# Tuning a nanobody against a Roadblock/LC7 protein

The target is a Roadblock/LC7 domain-containing protein from Nitrososphaerota: MEDYKSFLEVLMVSNKNIRFSAICSLDGELLFQKRREDVKELFSLEETKKQLNQTIESWKTRAEIKDKIGNPLYSVTSYEKIKRMTISIDSEHLLFISMDNKNDEVEMLKKIDMKNISALLDIGLTTS

The starting binder is a nanobody: ELQLVESGGGLVQAGGSLTVSCAASGFTVSDWAMGWSRQAPGKERELVAGILSESNIIYADTVKGRFTISRDNAKNTLYLQMNSLKPEDTAMYYCARMIINRRRFIVRFYWGQGTQVTVSG

A model of the two together, with the target as the first chain:
């Protein structure tokens, strides 16, 4: 567990776009969290905990079909201002990341046509 | 025998500069992610600077633009140059070797005994 806390520390120091990171158990327990000091908070601690619990419940729902298509590995939800990631780090824990969304990505998505959609599908979200 | 020995700490006036050093033995500094952490009384230890690779040098927001991490591979020594020091920088400074496993989402720190930096004013 301390090694996960240290990972969050290095993650936050090395990635200036990340506003918030946390590790939760699938039971909904918030084990570790780090916030960027120079960024105004969008959400209170209570709001953040509510959002994390909602994400965990969604994760469990996605896992209900694991016998057909495997375990969920990660998810990304992009809003106009922020991007959120949820990542399975072991069988009992999730990593949450919230970061600033780049204007270039939002503007590119607004210009999507069939060529852009085909390129995204061929490259895939897993090619990084 | 892995050892990290910090030195160069001391008392300095606010606005001043200081360089702390870390002599490493038992391993090659350039083969590892290396960094500096600090711990003020009553606070948790925090990472302030790191060399994750030759092309990936990181700094905590609290030291942005004021601290410079470097290493001398021939001397197997890590440095932290601290400029524009503030009373808030008063802490024990620890040299650290970092074992980073991104696939398992873990980091383990190994650090020395530390060197005290005290900023007055």
């Amino acid at each position: 567990m301390e090694d996960y806390k240290s990972f969050l520390e290095v993650l936050m120091v090395s990635n200036k776009n990340i506003r918030f990171s946390a590790i939760c158990s699938l039971d909904g327990e918030l084990l570790f969290q780090k916030r960027r000091e120079d960024v105004k908070e969008l959400f209170s601690l209570e709001e953040t905990k509510k959002q994390l619990n909602q994400t965990i419940e969604s994760w469990k729902t996605r896992a209900e079909i694991k016998d057909k298509i495997g375990n969920p590995l990660y998810s990304v939800t992009s809003y106009e201002k922020i991007k959120r990631m949820t990542i399975s780090i072991d069988s009992e824990h999730l990593l949450f990341i919230s970061m600033d969304n780049k204007n270039d990505e939002v503007e590119m998505l607004k210009k999507i046509d069939m060529k852009n959609i085909s390129a995204l599908l061929d490259i895939g979200l897993t090619t990084s | 025998e892995l050892q990290l020995v910090e030195s160069g700490g001391g008392l300095v006036q606010a606005g001043g500069s200081l360089t702390v050093s870390c002599a490493a033995s038992g391993f090659t500094v350039s083969d590892w992610a290396m960094g500096w952490s600090r711990q003020a009384p009553g606070k948790e230890r925090e990472l302030v600077a790191g060399i994750l690779s030759e092309s990936n040098i990181i700094y905590a927001d609290t030291v942005k633009g004021r601290f410079t991490i470097s290493r001398d591979n021939a001397k197997n020594t890590l440095y932290l140059q601290m400029n524009s020091l503030k009373p808030e920088d008063t802490a024990m400074y620890y040299c650290a070797r970092m074992i980073i496993n991104r696939r398992r989402f873990i980091v383990r720190f190994y650090w020395g005994q530390g060197t005290q930096v005290t900023v007055s004013g």

Numbering runs sequentially along each chain. The site centers on the target's first helix, from Asp3 to Ser14, which meets the binder's framework and its CDR2 and CDR3 loops. CDR3 also reaches the target's hydrophobic strand residues Ile87, Ile89 and Leu95. All structures and binding effects here are computed, and only experiments could confirm them.

## V107L

What happens when Val107 in the binder's CDR3 becomes leucine?

Result: The replacement is predicted to be very harmful. Valine sits against target Ser6, Phe7 and Val10 and shares a backbone hydrogen bond with Asp3. The mutant has no reliable docked position, suggesting that leucine fits this stretch of helix poorly.

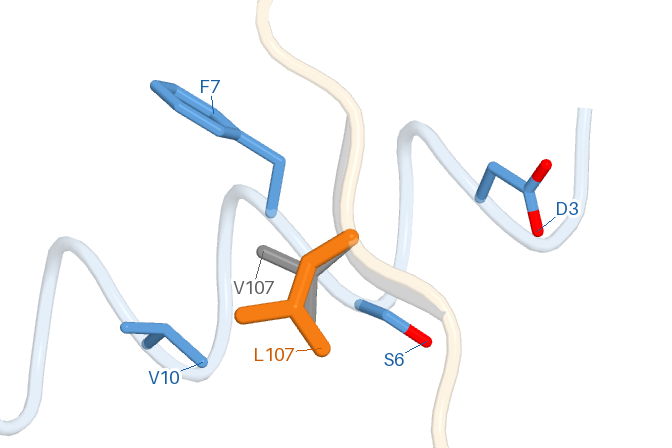
V107L overlaid on the earlier pose, with the old side chain gray, the new one orange and target Asp3, Ser6, Phe7 and Val10 blue. These views use one predicted model apiece and draw its polar contacts as dashes; the discussion ignores those that don't recur across predictions.

## I58L+R102V

How does leucine in CDR2 fare alongside valine in CDR3?

Result: This pair is predicted to be very harmful. The binder shifts, position 58 trades target Val13 and Ser14 for Glu9, and binder Glu44 loses its salt bridge to target Lys5. Position 102 only grazes target Phe7 either way, though neither replacement is tested alone.

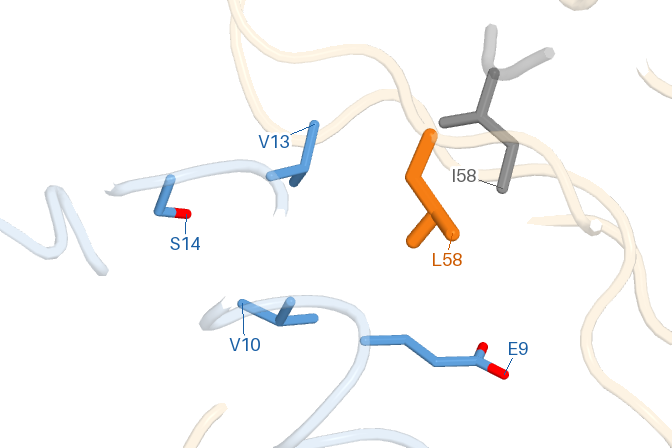
I58L beside target Glu9, Val10, Val13 and Ser14.

## F105P+F109L

What if two CDR3 phenylalanines become proline and leucine?

Result: A strongly harmful effect is predicted. Binder Phe105 normally nestles among target Phe7, Ile87, Ile89 and Leu95, while Phe109 covers target Ser6. No dependable binding arrangement remains, perhaps because aromatic packing is lost and proline constrains the loop.

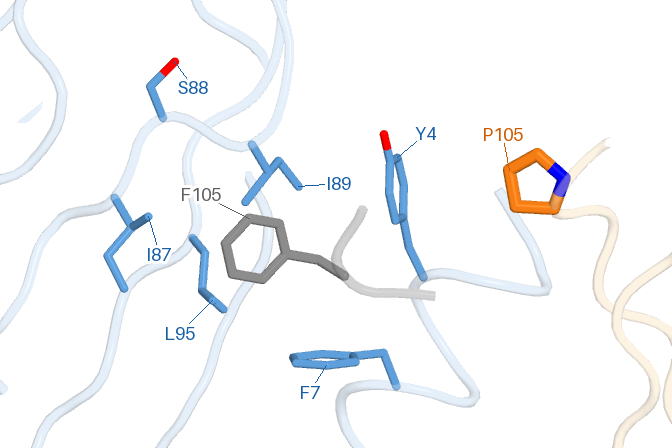
F105P overlaid on the earlier pose, near target Phe7, Ile87, Ile89 and Leu95.

## I106N

What does a polar asparagine do at CDR3 position 106?

Result: It is predicted to be harmful. Both side chains lie against target Asp3 and Tyr4, so the contacts leave the difference unexplained. Asparagine may offer the tyrosine ring less nonpolar surface.

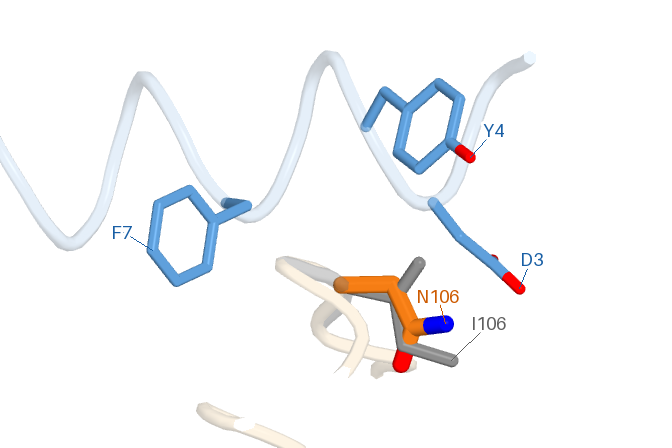
I106N beside target Asp3, Tyr4 and Phe7.

## I58S+R104H

How does the binder respond to serine in CDR2 and histidine in CDR3?

Result: The combination is predicted to be very harmful. The mutant cannot be placed on the target with confidence. Small, polar serine may lose the grip of binder Ile58 on target Val13 and Ser14, although replacing Arg104, which merely brushes target Tyr4, could contribute.

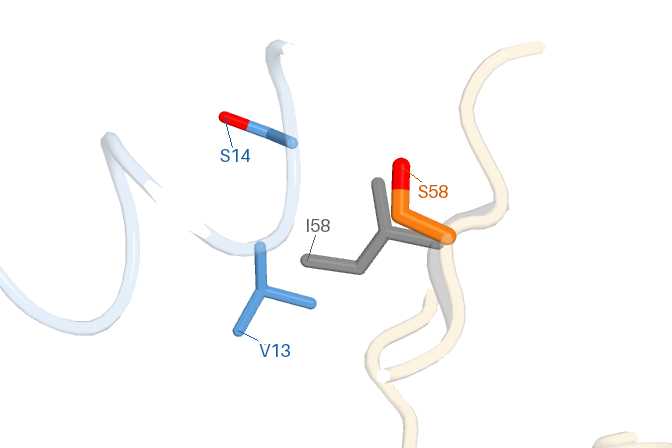
I58S overlaid on the earlier pose, near target Val13 and Ser14.

## Y59L+R104W

What follows when CDR2 gives up an aromatic residue and CDR3 acquires one?

Result: The exchange is predicted to be harmful. Binder position 59 loses its backbone hydrogen bond to target Lys16, and binder Lys64 now lies near that same lysine, where the positive charges may repel. Tryptophan, like the arginine before it, hardly reaches target Tyr4.

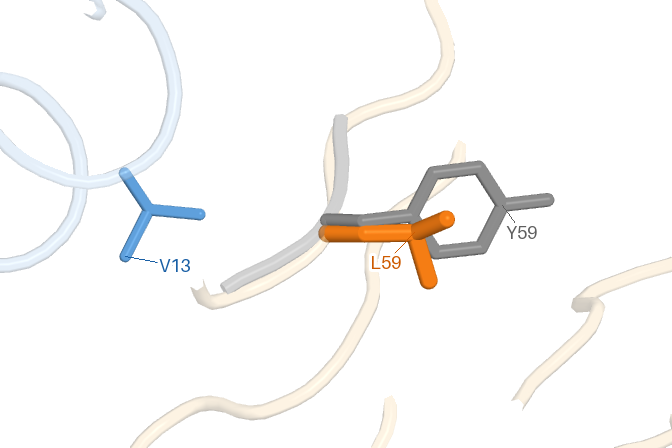
Y59L beside target Val13.

## F105L+R108Y

How do leucine at 105 and tyrosine at 108 suit CDR3?

Result: Together they are predicted to be very harmful. The mutant lacks a convincing docked position. It removes both the ring that meets the target's hydrophobic patch and the charge that pairs with target Asp3, and either loss could matter.

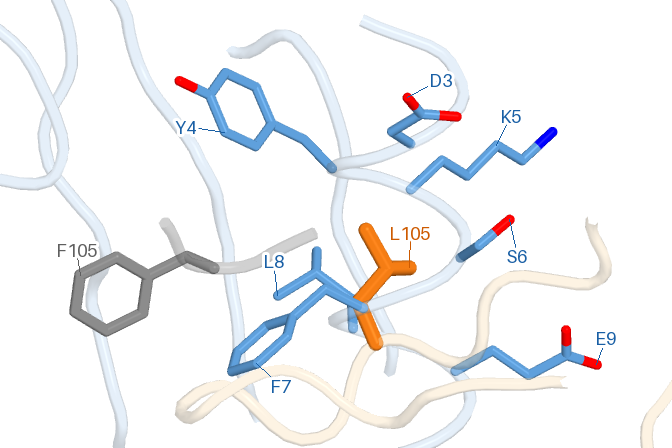
F105L overlaid on the earlier pose, near target Asp3 through Glu9.

## F105N

What if CDR3 position 105 alone changes, to asparagine?

Result: This single replacement is predicted to be very harmful. No reliable complex emerges, which points directly to the importance of binder Phe105. A short amide is probably a poor partner for target Phe7, Ile87, Ile89 and Leu95.

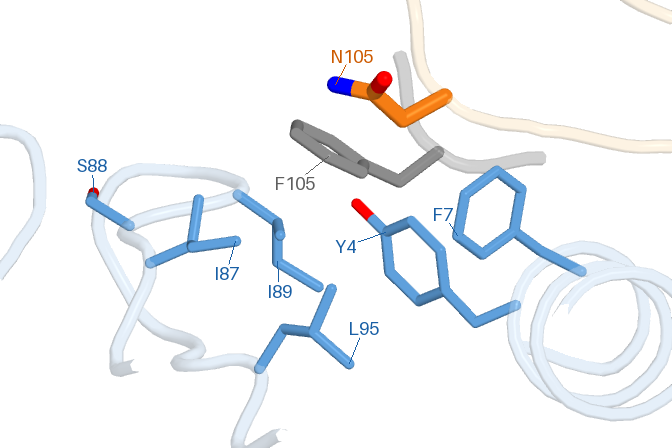
F105N overlaid on the earlier pose, near target Phe7, Ile87, Ile89 and Leu95.

## R108H

How does histidine compare with arginine at CDR3 position 108?

Result: The replacement is predicted to be harmless, about level with the best design so far, and is not kept. A hydrogen bond replaces the salt bridge to target Asp3, while binder Asn56 and Arg102 gain contacts with target Gly124 and Leu125. The salt bridge therefore seems replaceable.

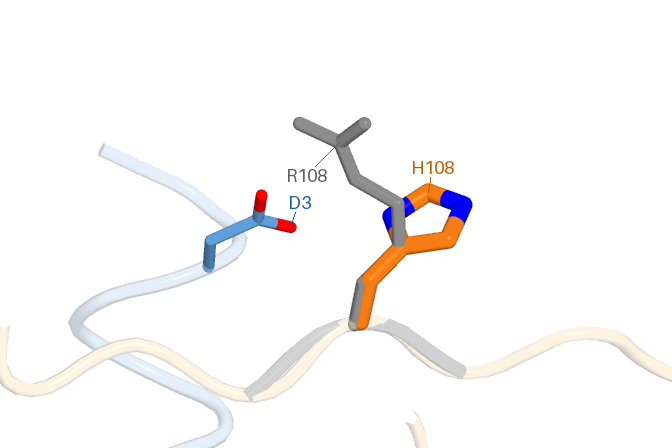
R108H beside target Asp3, with the old binder overlaid on the new pose.

## L52H+F105R

What comes of histidine in CDR2 paired with arginine in CDR3?

Result: The predicted effect is severely harmful. The binder's placement becomes uncertain. Its Leu52 only skims target Val10 and Ser14, so the likelier cause is a charged residue at 105 facing the hydrophobic patch.

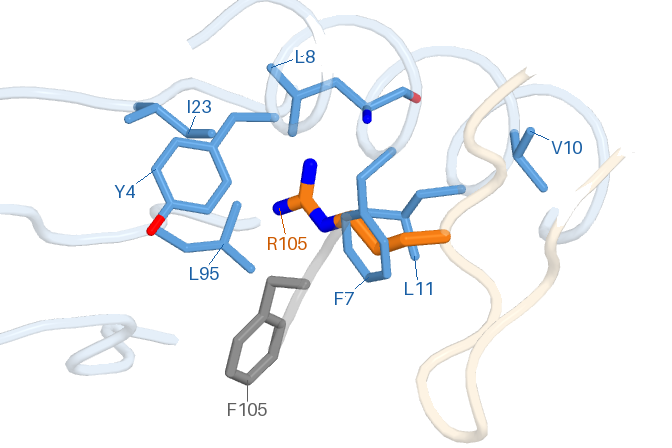
F105R overlaid on the earlier pose, near target Tyr4, Phe7, Leu11 and Leu95.

## Y59W+V107H

What do larger side chains do at these CDR2 and CDR3 positions?

Result: They are predicted to be very harmful. The binder moves, losing its backbone hydrogen bonds to target Lys16 and Asp3, and its Phe105 leaves target Phe7. As with leucine earlier, histidine may be too bulky for position 107, though tryptophan may share the blame.

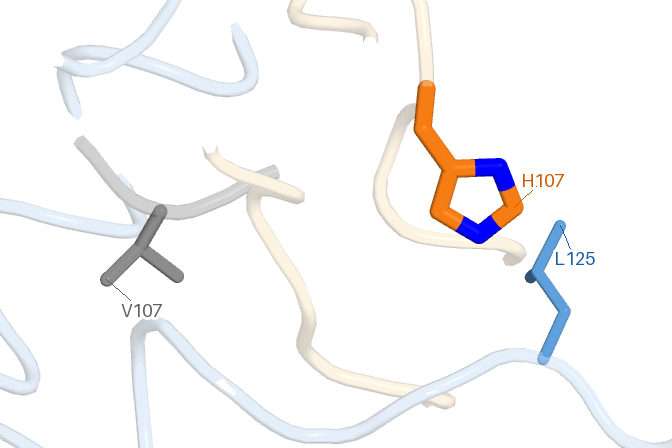
V107H with target Leu125, the old binder overlaid on the new pose.

## R102L+F109L

How does CDR3 fare with two new leucines?

Result: The pair is predicted to be harmful. Position 102 still grazes target Phe7, and 109 still rests on target Ser6. Farther away, binder Tyr59 loses its hydrogen bond to target Lys16, but the local contacts offer no clear explanation.

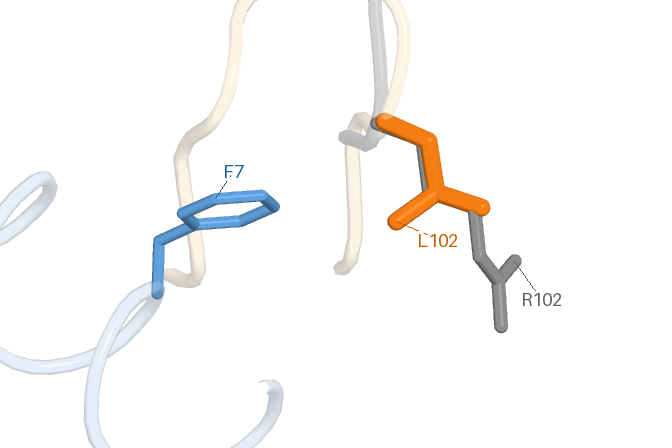
R102L beside target Phe7.

## I106K

What does lysine do at CDR3 position 106?

Result: It is predicted to be helpful, and this mutant becomes the best design so far. Its target partners remain Asp3 and Tyr4. Unlike asparagine, lysine may preserve nonpolar packing through its long stem while adding a positive charge near the aspartate, although no salt bridge appears.

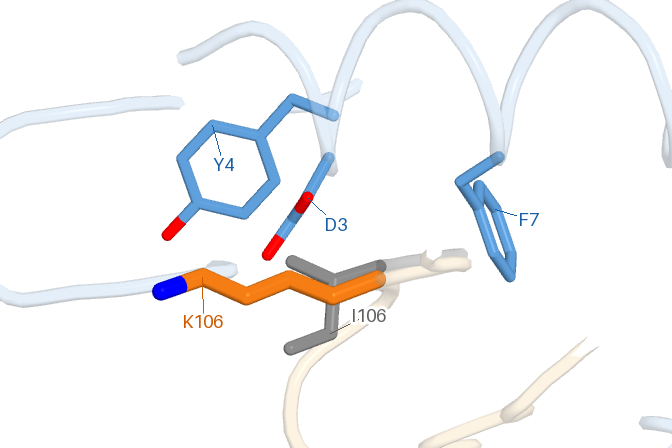
I106K beside target Asp3, Tyr4 and Phe7, with the old binder overlaid on the new pose.

## Y59A

What happens when CDR2's Tyr59 is trimmed to alanine?

Result: The trim is predicted to be harmless, with little change, and is not carried forward. The hydrogen bond to target Lys16 comes from the binder's backbone and survives, suggesting that the ring contributes little.

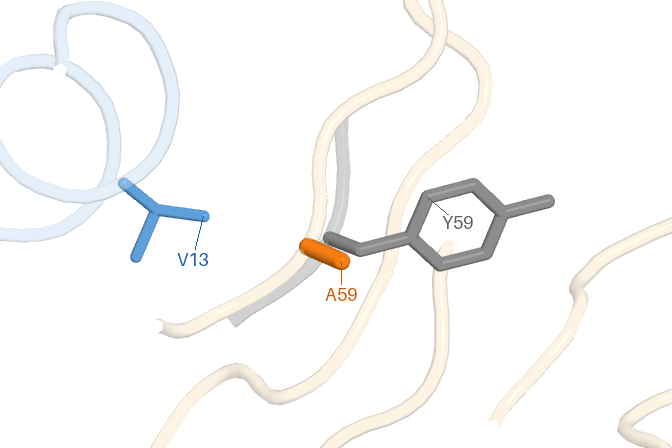
Y59A beside target Val13.

## L52F

How does phenylalanine suit CDR2 position 52?

Result: A harmful effect is predicted. In the best design so far, binder Leu52 rests against target Val10, and phenylalanine does the same. The contacts do not explain the decline, though the rigid ring may fit less comfortably.

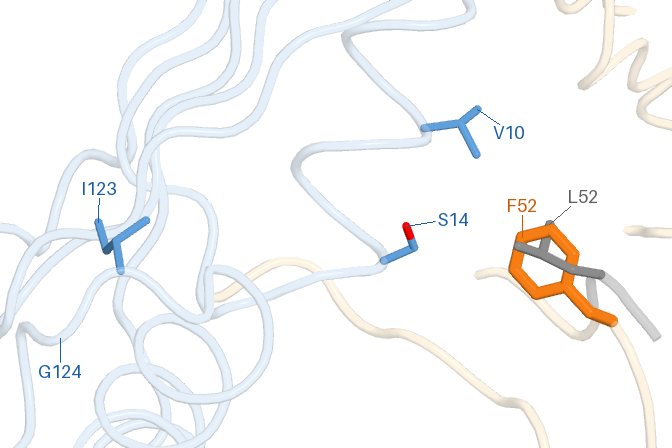
L52F beside target Val10, Ser14, Ile123 and Gly124.

## L52R+I99D

What if arginine enters CDR2 and aspartate enters CDR3?

Result: The combination is predicted to be helpful, and both replacements join I106K. Position 52 switches from target Val10 to Leu125 and Thr127 in the target's tail. Binder Ala33 also meets Leu125, and binder Asn56 hydrogen-bonds to the backbone of target Leu125 and Thr126. Engaging the tail plausibly explains the gain. Binder Asp99 makes no lasting target contact, but could act indirectly.

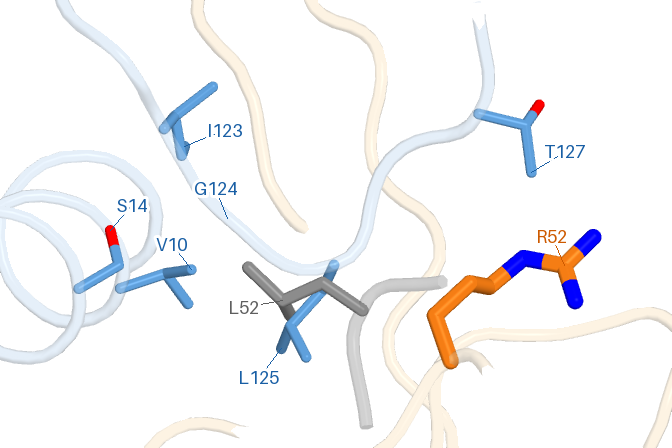
L52R beside target Val10, Ser14, Leu125 and Thr127.

## D31A+Y59E

What follows when CDR1 loses a negative charge and CDR2 gains one?

Result: This pair is predicted to be helpful and is carried forward. Binder Glu59 keeps the backbone hydrogen bond to target Lys16 and may also attract its positive charge, while binder Ala31 has no consistent target partner. Binder Arg102 leaves target Ile123 for Asn116 and the backbone of Thr127. Neither replacement can be credited alone.

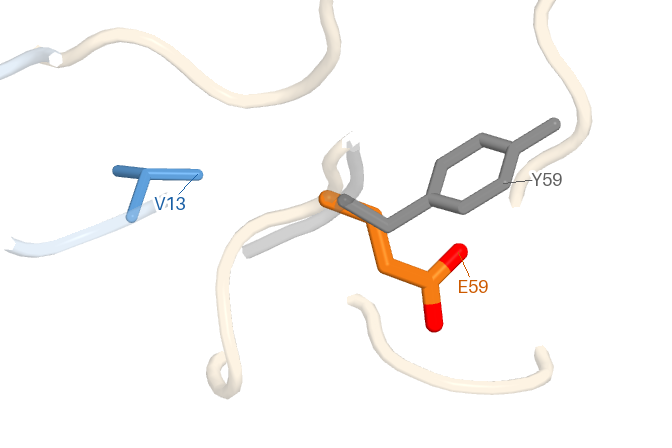
Y59E beside target Val13.

## E59Y+K106I

What happens when CDR2 position 59 and CDR3 position 106 regain their starting residues?

Result: The reversal is predicted to be very harmful. Both positions keep their contacts, but binder Arg102 loses a hydrogen bond to target Thr126, and binder Phe105 parts from target Ile117. Removing charges that complement target Lys16 and Asp3 may also contribute.

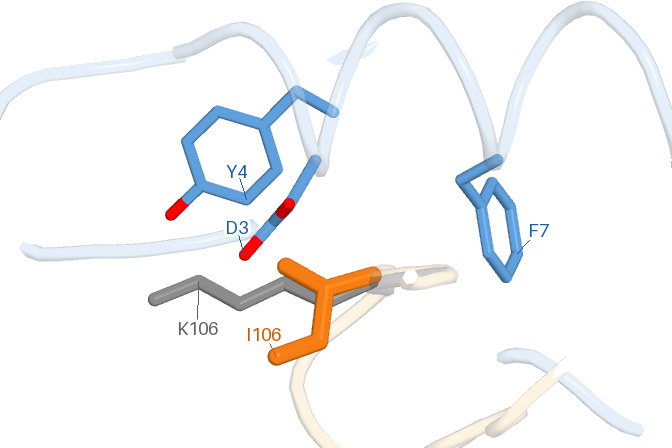
K106I beside target Asp3, Tyr4 and Phe7.

## D31A+L52R+Y59E+I99D+I106K

The best design overall has a confidently modelled interface and is predicted to be far better than the start: ELQLVESGGGLVQAGGSLTVSCAASGFTVSAWAMGWSRQAPGKERELVAGIRSESNIIEADTVKGRFTISRDNAKNTLYLQMNSLKPEDTAMYYCARMDINRRRFKVRFYWGQGTQVTVSG

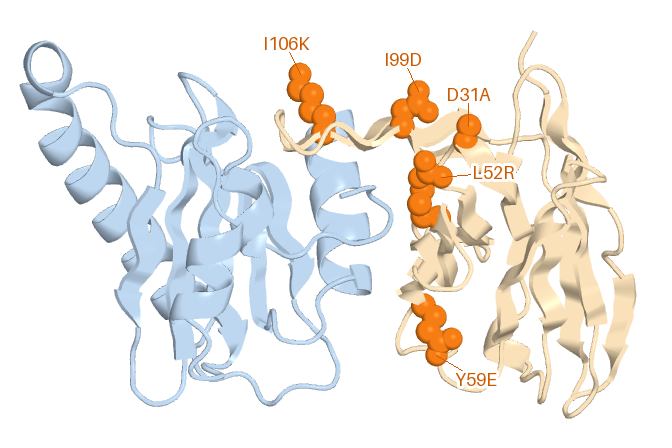
The final complex, with the target pale blue, the binder pale orange and the side chains of D31A+L52R+Y59E+I99D+I106K as orange spheres.

## What this target wants from a binder

The predictions favor a closely fitted hydrophobic center: binder Phe105 against target Phe7, Ile87, Ile89 and Leu95, and compact Val107 against the first helix. Binder Ile58 also appears to suit target Val13, though it is only replaced in double mutants.

Around that center, they favor complementary charges, with binder Lys106 near target Asp3 and, less certainly, binder Glu59 near target Lys16. Position 59 can spare its ring when its backbone hydrogen bond remains, and position 108 accepts arginine or histidine. Binder Arg52, introduced with Asp99, extends the modelled interface onto the target's tail. The framework contacts of Glu44, Leu47 and Asp61 persist in the final design, but those residues are untested.

The predictions argue against giving up the ring at binder position 105, enlarging 107, or placing asparagine at 106 or phenylalanine at 52. Both mutants with leucine at 109 also fare poorly, so they tentatively favor keeping phenylalanine there.